The target is chorismate mutase from Anoxynatronum, an enzyme of aromatic amino acid biosynthesis. Its binding site combines a helical face with a neighboring strand and loops. The binder is a nanobody, numbered sequentially rather than by an antibody scheme. Every structure and binding effect described here is a computed prediction, not a measurement.

Target sequence: MNLMSLRGAITVEEDQAEFIDMAMMELMNTLIQQNQLNEDQVVNLIVSATSDLVSRYPSVVVREQLGWNDTAILNVEEKVVIGQLPRCIRVLLTIQTPLTKSELVHVYLREAVKLRPDWQ

Starting nanobody: QVQLQESGGGLVQAGSSLRLACAATGSIDNIAASGWYRQAPGKQRGMVAIILNDGNAFYADSVKGRFTISRDNAKNTVYLQMNSLKPEDTATYYCHASLLVYRGGTVFTMSYWGQGTQVTVSS

Co-folded model of the target and the binder:
């Protein structure tokens, strides 16, 4: 078992609770599926959102739909920077996993693909 | 490439029902999410309903309880059942799909859109 970090990001079409919930669930489902995660592997989850997303904590669906009631979760605000990607949720998971670093799958959905320009 | 083709739009009276279909063709193996969006004249395109690959569905508040999204994987088709239609539901309805793309330990999405189908609801 190794202590590893997983990263992910997604954009939200509008600042509305349902859109934030949908985007966060899409991101989390992809991370879980691609890395074969279950809650007992997760040490903590840090969730950031840009300041233009104020209608909902993205972490709500992690509790209410995924049922991750034992995971330490922190919601933070993304620093405002000129030219930043708007309406963006990012996650950082610290996990215990048998996977090696090269086997981990990081996830960048919708417009968050722009955060990885090396994938052009 | 993925192509999305909408069907089922039309002109109906308020209170009527319609069923939209979106058939997907091409390289469709890794769909993460499918959905319906709509755009009325002079308005921005907005989400109507999304279905994730785990089967969870999400709806805009204005359509909850009236619209149902579903997926038939054997036909590669996503449906939107629209009941109790109102004049404010008048819009062009667009099918959307997000496909996963894998590269070097990272997953991204690509978005694909249909051409749109018109729904007009008269009072």

Each trial mutates the template, the best design so far. Mutated residues are the nanobody's, and their contact partners are the target's.

What happens with tyrosine in place of Thr109? This CDR3 threonine rests on Leu109 and hydrogen-bonds to the backbones of Tyr108 and Arg110.

Prediction: The variant underperforms badly in silico and finds no reliable pose. A ring is probably too bulky this close to the target's backbone.

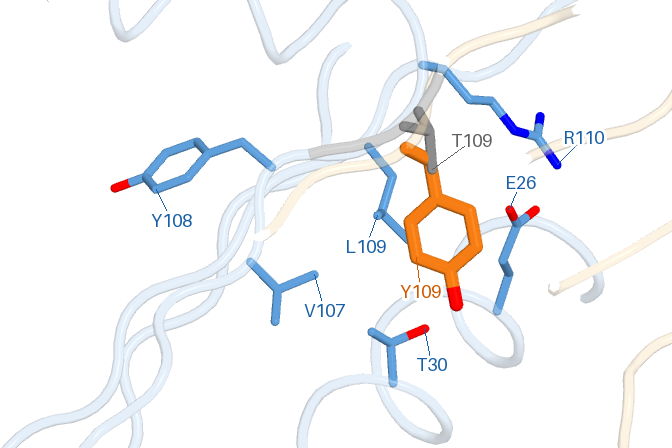
Tyrosine in place of Thr109, overlaid on the template's pose near Tyr108, Leu109 and Arg110, with the old side chain gray, the new orange and the target's residues blue. Here and below, any dashes link polar atoms that lie close in one sampled model; some don't hold up in repeat predictions, and the text doesn't count them.

How about phenylalanine in place of Leu100 and proline in place of Phe108? In CDR3, Leu100 touches Thr30, while Phe108 nestles among Tyr108, Val113, Arg116 and Trp119.

Prediction: Binding is predicted to be far worse, with no settled pose. Proline removes the aromatic ring and may distort the strand, though either mutation could be responsible.

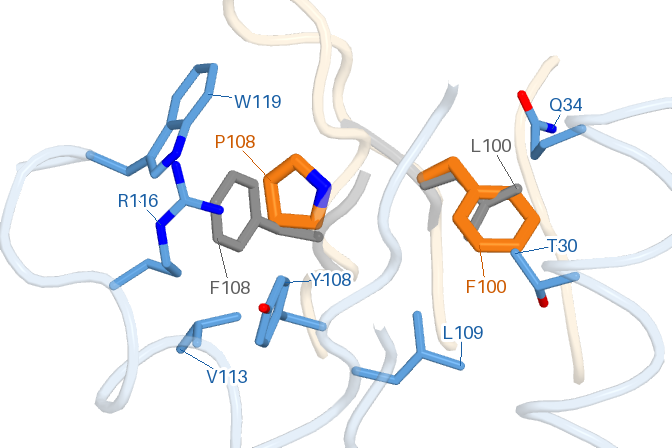
Phenylalanine at 100 and proline at 108, overlaid near Thr30, Tyr108 and Trp119.

What comes of proline in place of Ala32 and valine in place of Leu52? Ala32, in CDR1, grazes Glu26; Leu52, in CDR2, lies against Met25 and Glu26.

Prediction: The pair underperforms in silico, and its placement is uncertain. Valine may reach the helix poorly, or proline may bend CDR1 unfavorably.

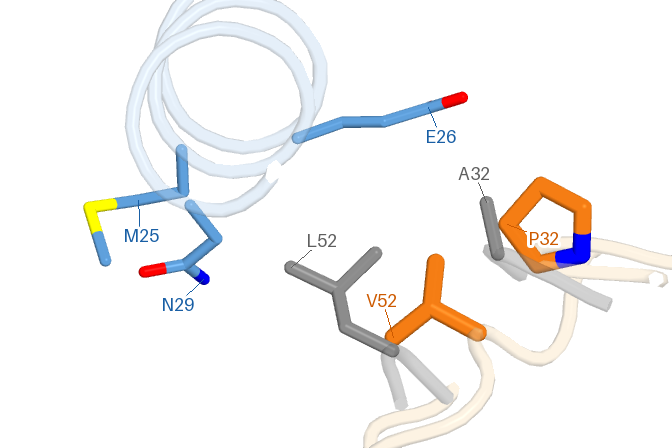
Proline at 32 and valine at 52, with Met25, Glu26 and Asn29.

What about aspartate in place of Gly105 and methionine in place of Thr109? In CDR3, Gly105 pairs backbone to backbone with His106, and Thr109 does so with Tyr108.

Prediction: This design is predicted to bind far worse, and no dependable pose emerges. Methionine may crowd position 109, but aspartate's share is unknown.

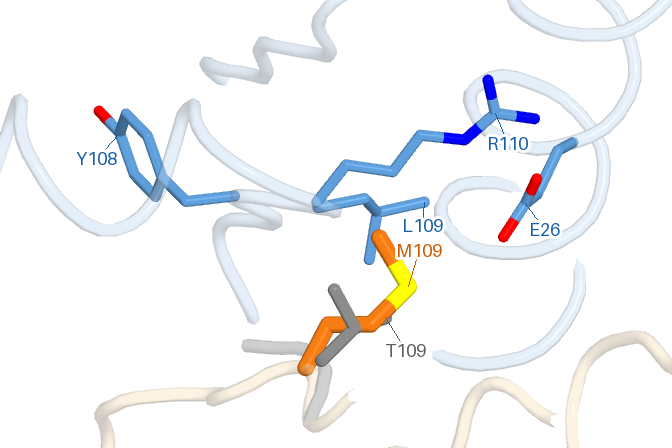
Methionine in place of Thr109, overlaid near Tyr108, Leu109 and Arg110.

How does the design fare with leucine in place of Ser98 and asparagine in place of Phe108? Ser98, in CDR3, only brushes Glu26; Phe108 fills the patch around Trp119.

Prediction: It underperforms heavily in silico, without a credible pose. Small, polar asparagine seems ill suited to that largely hydrophobic patch, although leucine may contribute.

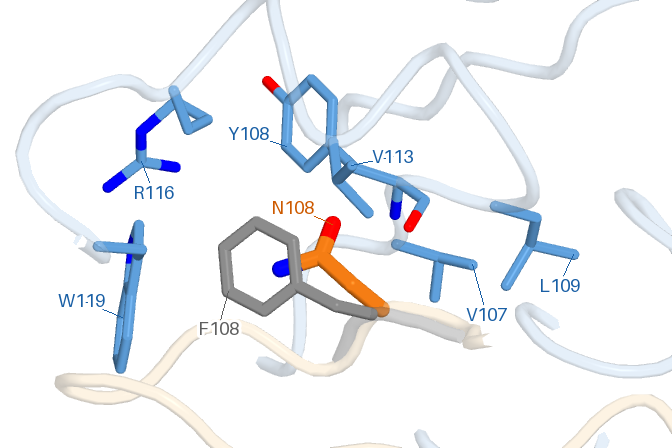
Asparagine in place of Phe108, overlaid near Tyr108, Val113, Arg116 and Trp119.

What follows from asparagine in place of Gly105 and serine in place of Thr109? The old residues pair with the target's strand at His106 and Tyr108.

Prediction: The variant outperforms by a wide margin in silico and becomes the template. Asn105 and Ser109 make the same contacts as their predecessors, so contacts do not explain the gain, and this trial cannot apportion it.

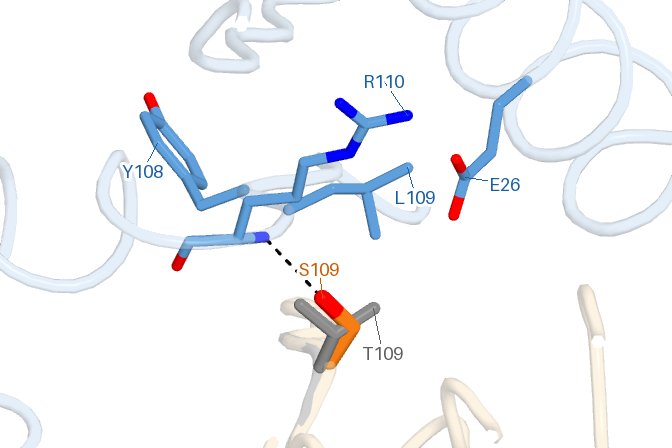
Serine in place of Thr109, with Tyr108, Leu109 and Arg110.

What about serine in place of Thr106 and arginine in place of Ser109? Thr106, in CDR3, leans on Tyr108 and hydrogen-bonds to Arg116; Ser109 sits against Leu109 and the Arg110 backbone.

Prediction: Predicted binding is far worse, and the pose becomes unreliable. Arginine brings bulk and positive charge near the target's Arg110, while serine may weaken packing on Tyr108.

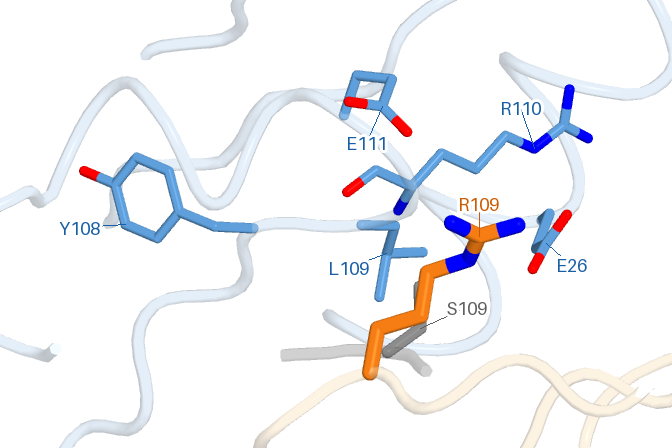
Arginine in place of Ser109, overlaid near Leu109, Arg110 and Glu111.

What is the effect of serine in place of Ala33? This CDR1 alanine makes only glancing contact with Glu26.

Prediction: Serine outperforms alanine in silico and joins the template. Its hydroxyl hydrogen-bonds to Glu26, probably giving the carboxylate a partner at little cost in space.

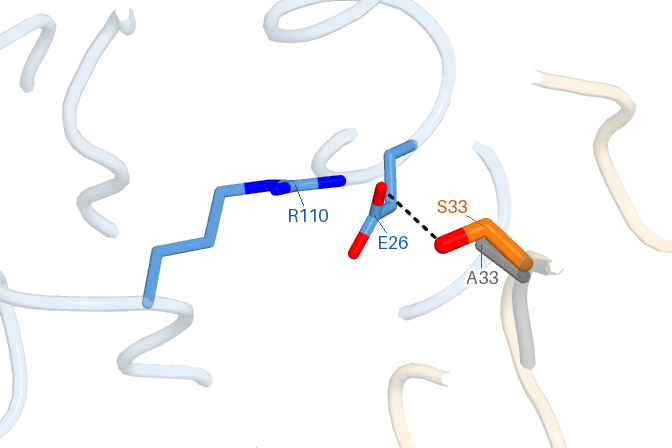
Serine in place of Ala33, with Glu26 and Arg110.

And asparagine in place of Ser109? The serine touches Leu109 and hydrogen-bonds to the Arg110 backbone.

Prediction: The variant is predicted to bind far worse. Asparagine keeps those contacts and adds a hydrogen bond to Glu26, but the binder's Leu52 loses touch with Met22. The larger side chain may nudge the nanobody out of position.

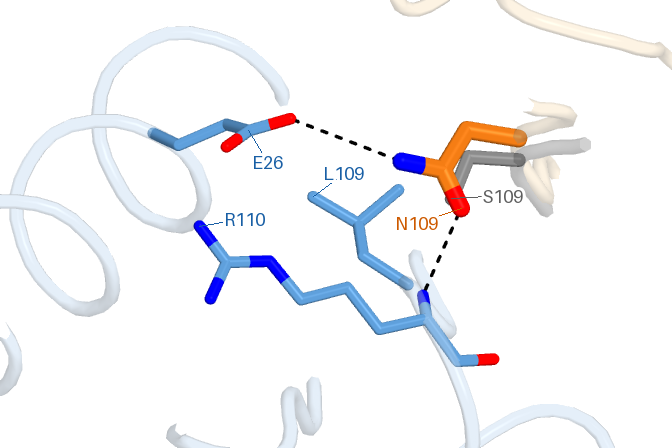
Asparagine in place of Ser109, with Glu26, Leu109 and Arg110.

What happens with histidine in place of Leu52 and tyrosine in place of Phe58? In CDR2, Leu52 now covers Met22, Met25 and Glu26, and Phe58 spans Glu18, Asp21, Met22 and Met25.

Prediction: Together they underperform severely in silico. His52 touches only Glu26 and Tyr58 only Met22. Lost hydrophobic cover over the methionines is a plausible cause.

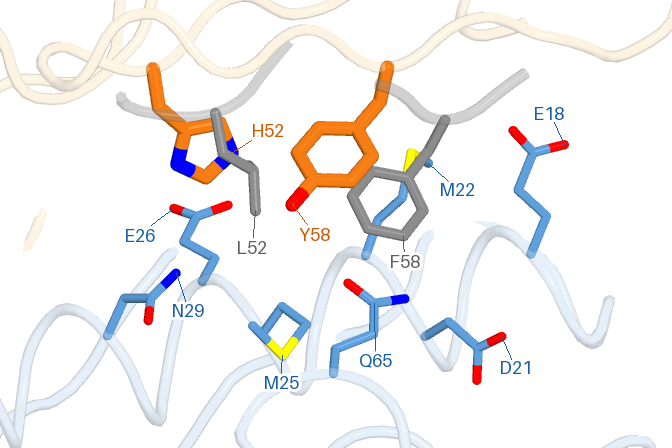
Histidine at 52 and tyrosine at 58, with Met22, Met25 and Glu26.

How about aspartate in place of Leu52, the leucine lying across Met22, Met25 and Glu26?

Prediction: Far worse binding is predicted. Asp52 holds no lasting contact, the binder's hydrogen bonds to Asn29 and Glu18 disappear, and its Asp61 ends up near the like-charged Glu18. A carboxylate probably suits neither the methionines nor acidic Glu26.

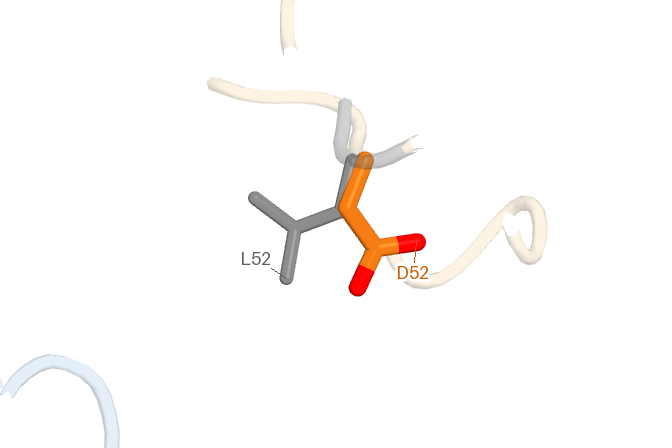
Aspartate in place of Leu52, with the old binder overlaid on the new pose and no target residue near enough to draw.

What comes of threonine in place of Ser109, which contacts Leu109 and the Arg110 backbone?

Prediction: Threonine underperforms serine in silico. It keeps those contacts and pairs with the Tyr108 backbone, so contacts do not account for the loss. Its extra methyl may fit less comfortably, suggesting that serine contributed to the earlier gain.

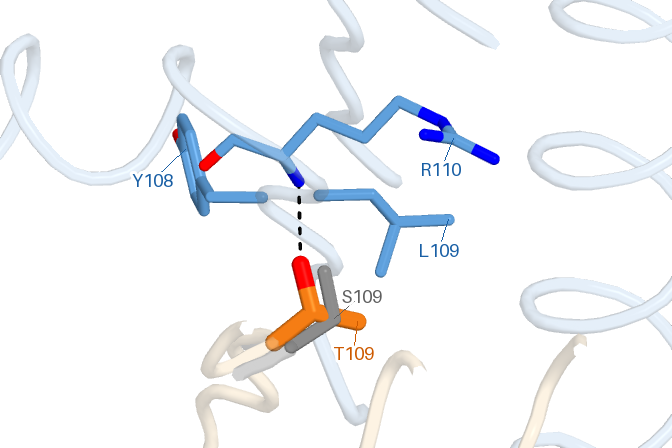
Threonine in place of Ser109, with Tyr108, Leu109 and Arg110.

What about valine in place of Leu52 and asparagine in place of Val107? Leu52 covers the methionines; Val107, in CDR3, touches Gln34 and Val105 and pairs with the His106 and Tyr108 backbones.

Prediction: This combination is predicted to bind far worse and has no trustworthy pose. Asparagine is less hydrophobic and less strand-friendly than valine, but the shorter residue at 52 may also matter.

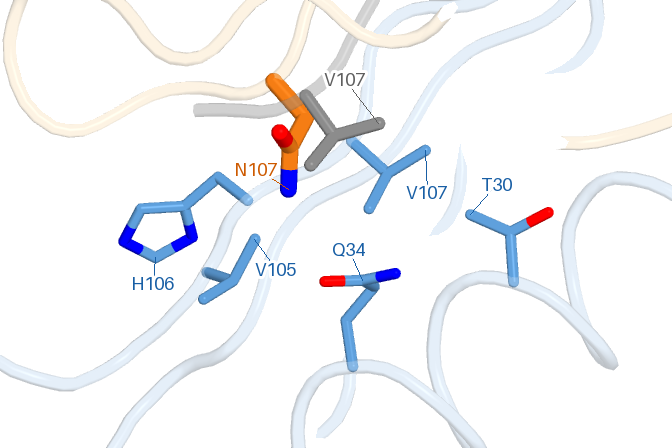
Asparagine in place of the binder's Val107, with the target's Gln34, Val105 and His106.

How does the design fare with glycine in place of Ser33 and asparagine in place of Phe58? Ser33 hydrogen-bonds to Glu26, and Phe58 lies along the helix from Glu18 to Met25.

Prediction: It underperforms greatly in silico. Gly33 makes no stable contact, while Asn58 touches Met22 and hydrogen-bonds to the Glu18 backbone. The binder's Leu52 also leaves Met25. Losing both the hydroxyl and the ring probably loosens the hold on the helix.

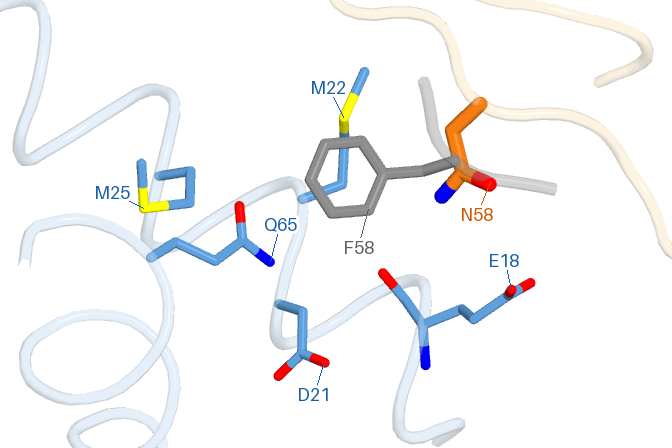
Asparagine in place of Phe58, with Glu18, Met22 and Met25.

What follows from tyrosine in place of Phe58 and tyrosine in place of Ser98? Phe58 spans Glu18 to Met25, and Ser98 now hydrogen-bonds to Glu26.

Prediction: The pair is predicted to bind better and becomes the template. Tyr58 rests on Glu18 and Met22, Tyr98 lies against Arg110, and the binder's Ala32 settles onto Glu26. Ring contact with arginine may outweigh Leu52 leaving Met22 and the binder's Asp61 nearing Glu18, though neither tyrosine is tested alone. Tyr58's presence here suggests histidine drove the earlier loss.

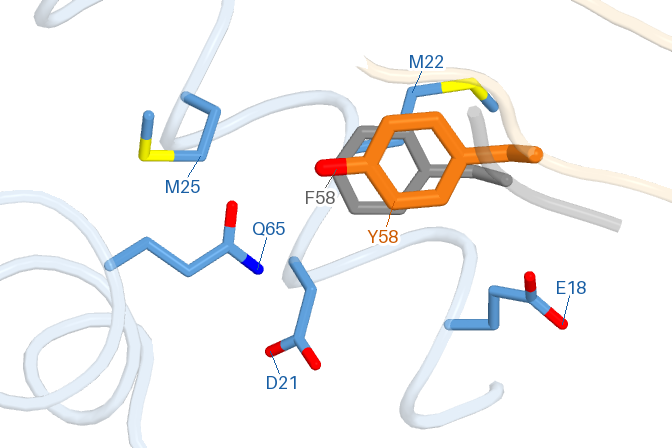
Tyrosine in place of Phe58, with Glu18, Asp21, Met22 and Met25.

What is the effect of phenylalanine in place of Asp54? This CDR2 aspartate touches and hydrogen-bonds to Asn29.

Prediction: The variant performs about the same in silico, so the template stands. Phe54 contacts Asn29, Ile32 and Gln33. The binder's Asn53 and Asn56 gain hydrogen bonds to Asn29, while Asn56 loses its bond to Gln65. These exchanges appear to cancel.

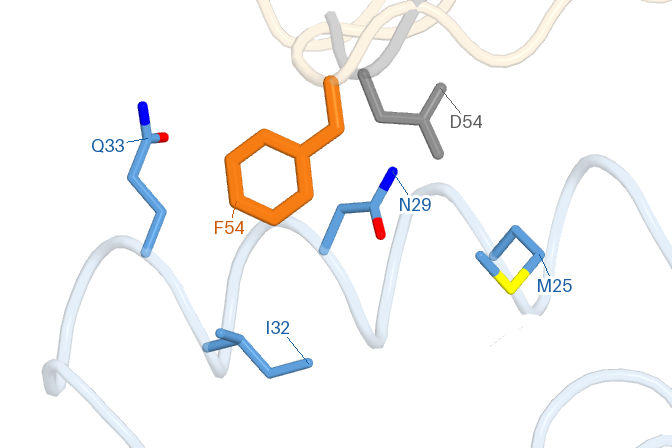
Phenylalanine in place of Asp54, with Asn29, Ile32 and Gln33.

The best design carries Ser33, Tyr58, Tyr98, Asn105 and Ser109. It far outperforms the starting nanobody in silico, with a confidently modelled interface.

Final nanobody: QVQLQESGGGLVQAGSSLRLACAATGSIDNIASSGWYRQAPGKQRGMVAIILNDGNAYYADSVKGRFTISRDNAKNTVYLQMNSLKPEDTATYYCHAYLLVYRGNTVFSMSYWGQGTQVTVSS

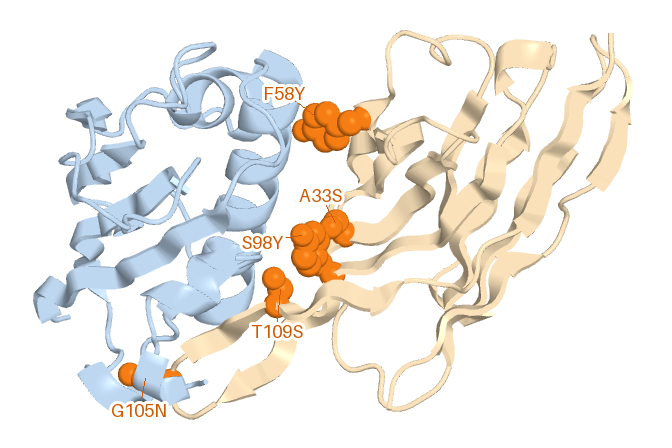
The final complex, with the target pale blue, the binder pale orange and side chains that differ from the start as orange spheres.

The predictions favor a CDR3 that pairs with the target's strand at His106 and Tyr108. Along it, the best design keeps hydrophobic valine at binder position 107 and aromatic phenylalanine at 108, facing the target's Val113 and Trp119, although replacements for both appear only in pairs. Position 109 favors little serine over every larger residue tried.

On the target's helix, the predictions favor leucine at binder position 52, a ring at 58 and a small hydrogen-bond donor at 33 for Glu26. Tyrosine at 98 can reach the target's Arg110, and position 54 accepts aspartate or phenylalanine. They argue against bulk at 109, negative charge at 52, and trading hydrophobic packing for polar side chains, even where a new hydrogen bond appears.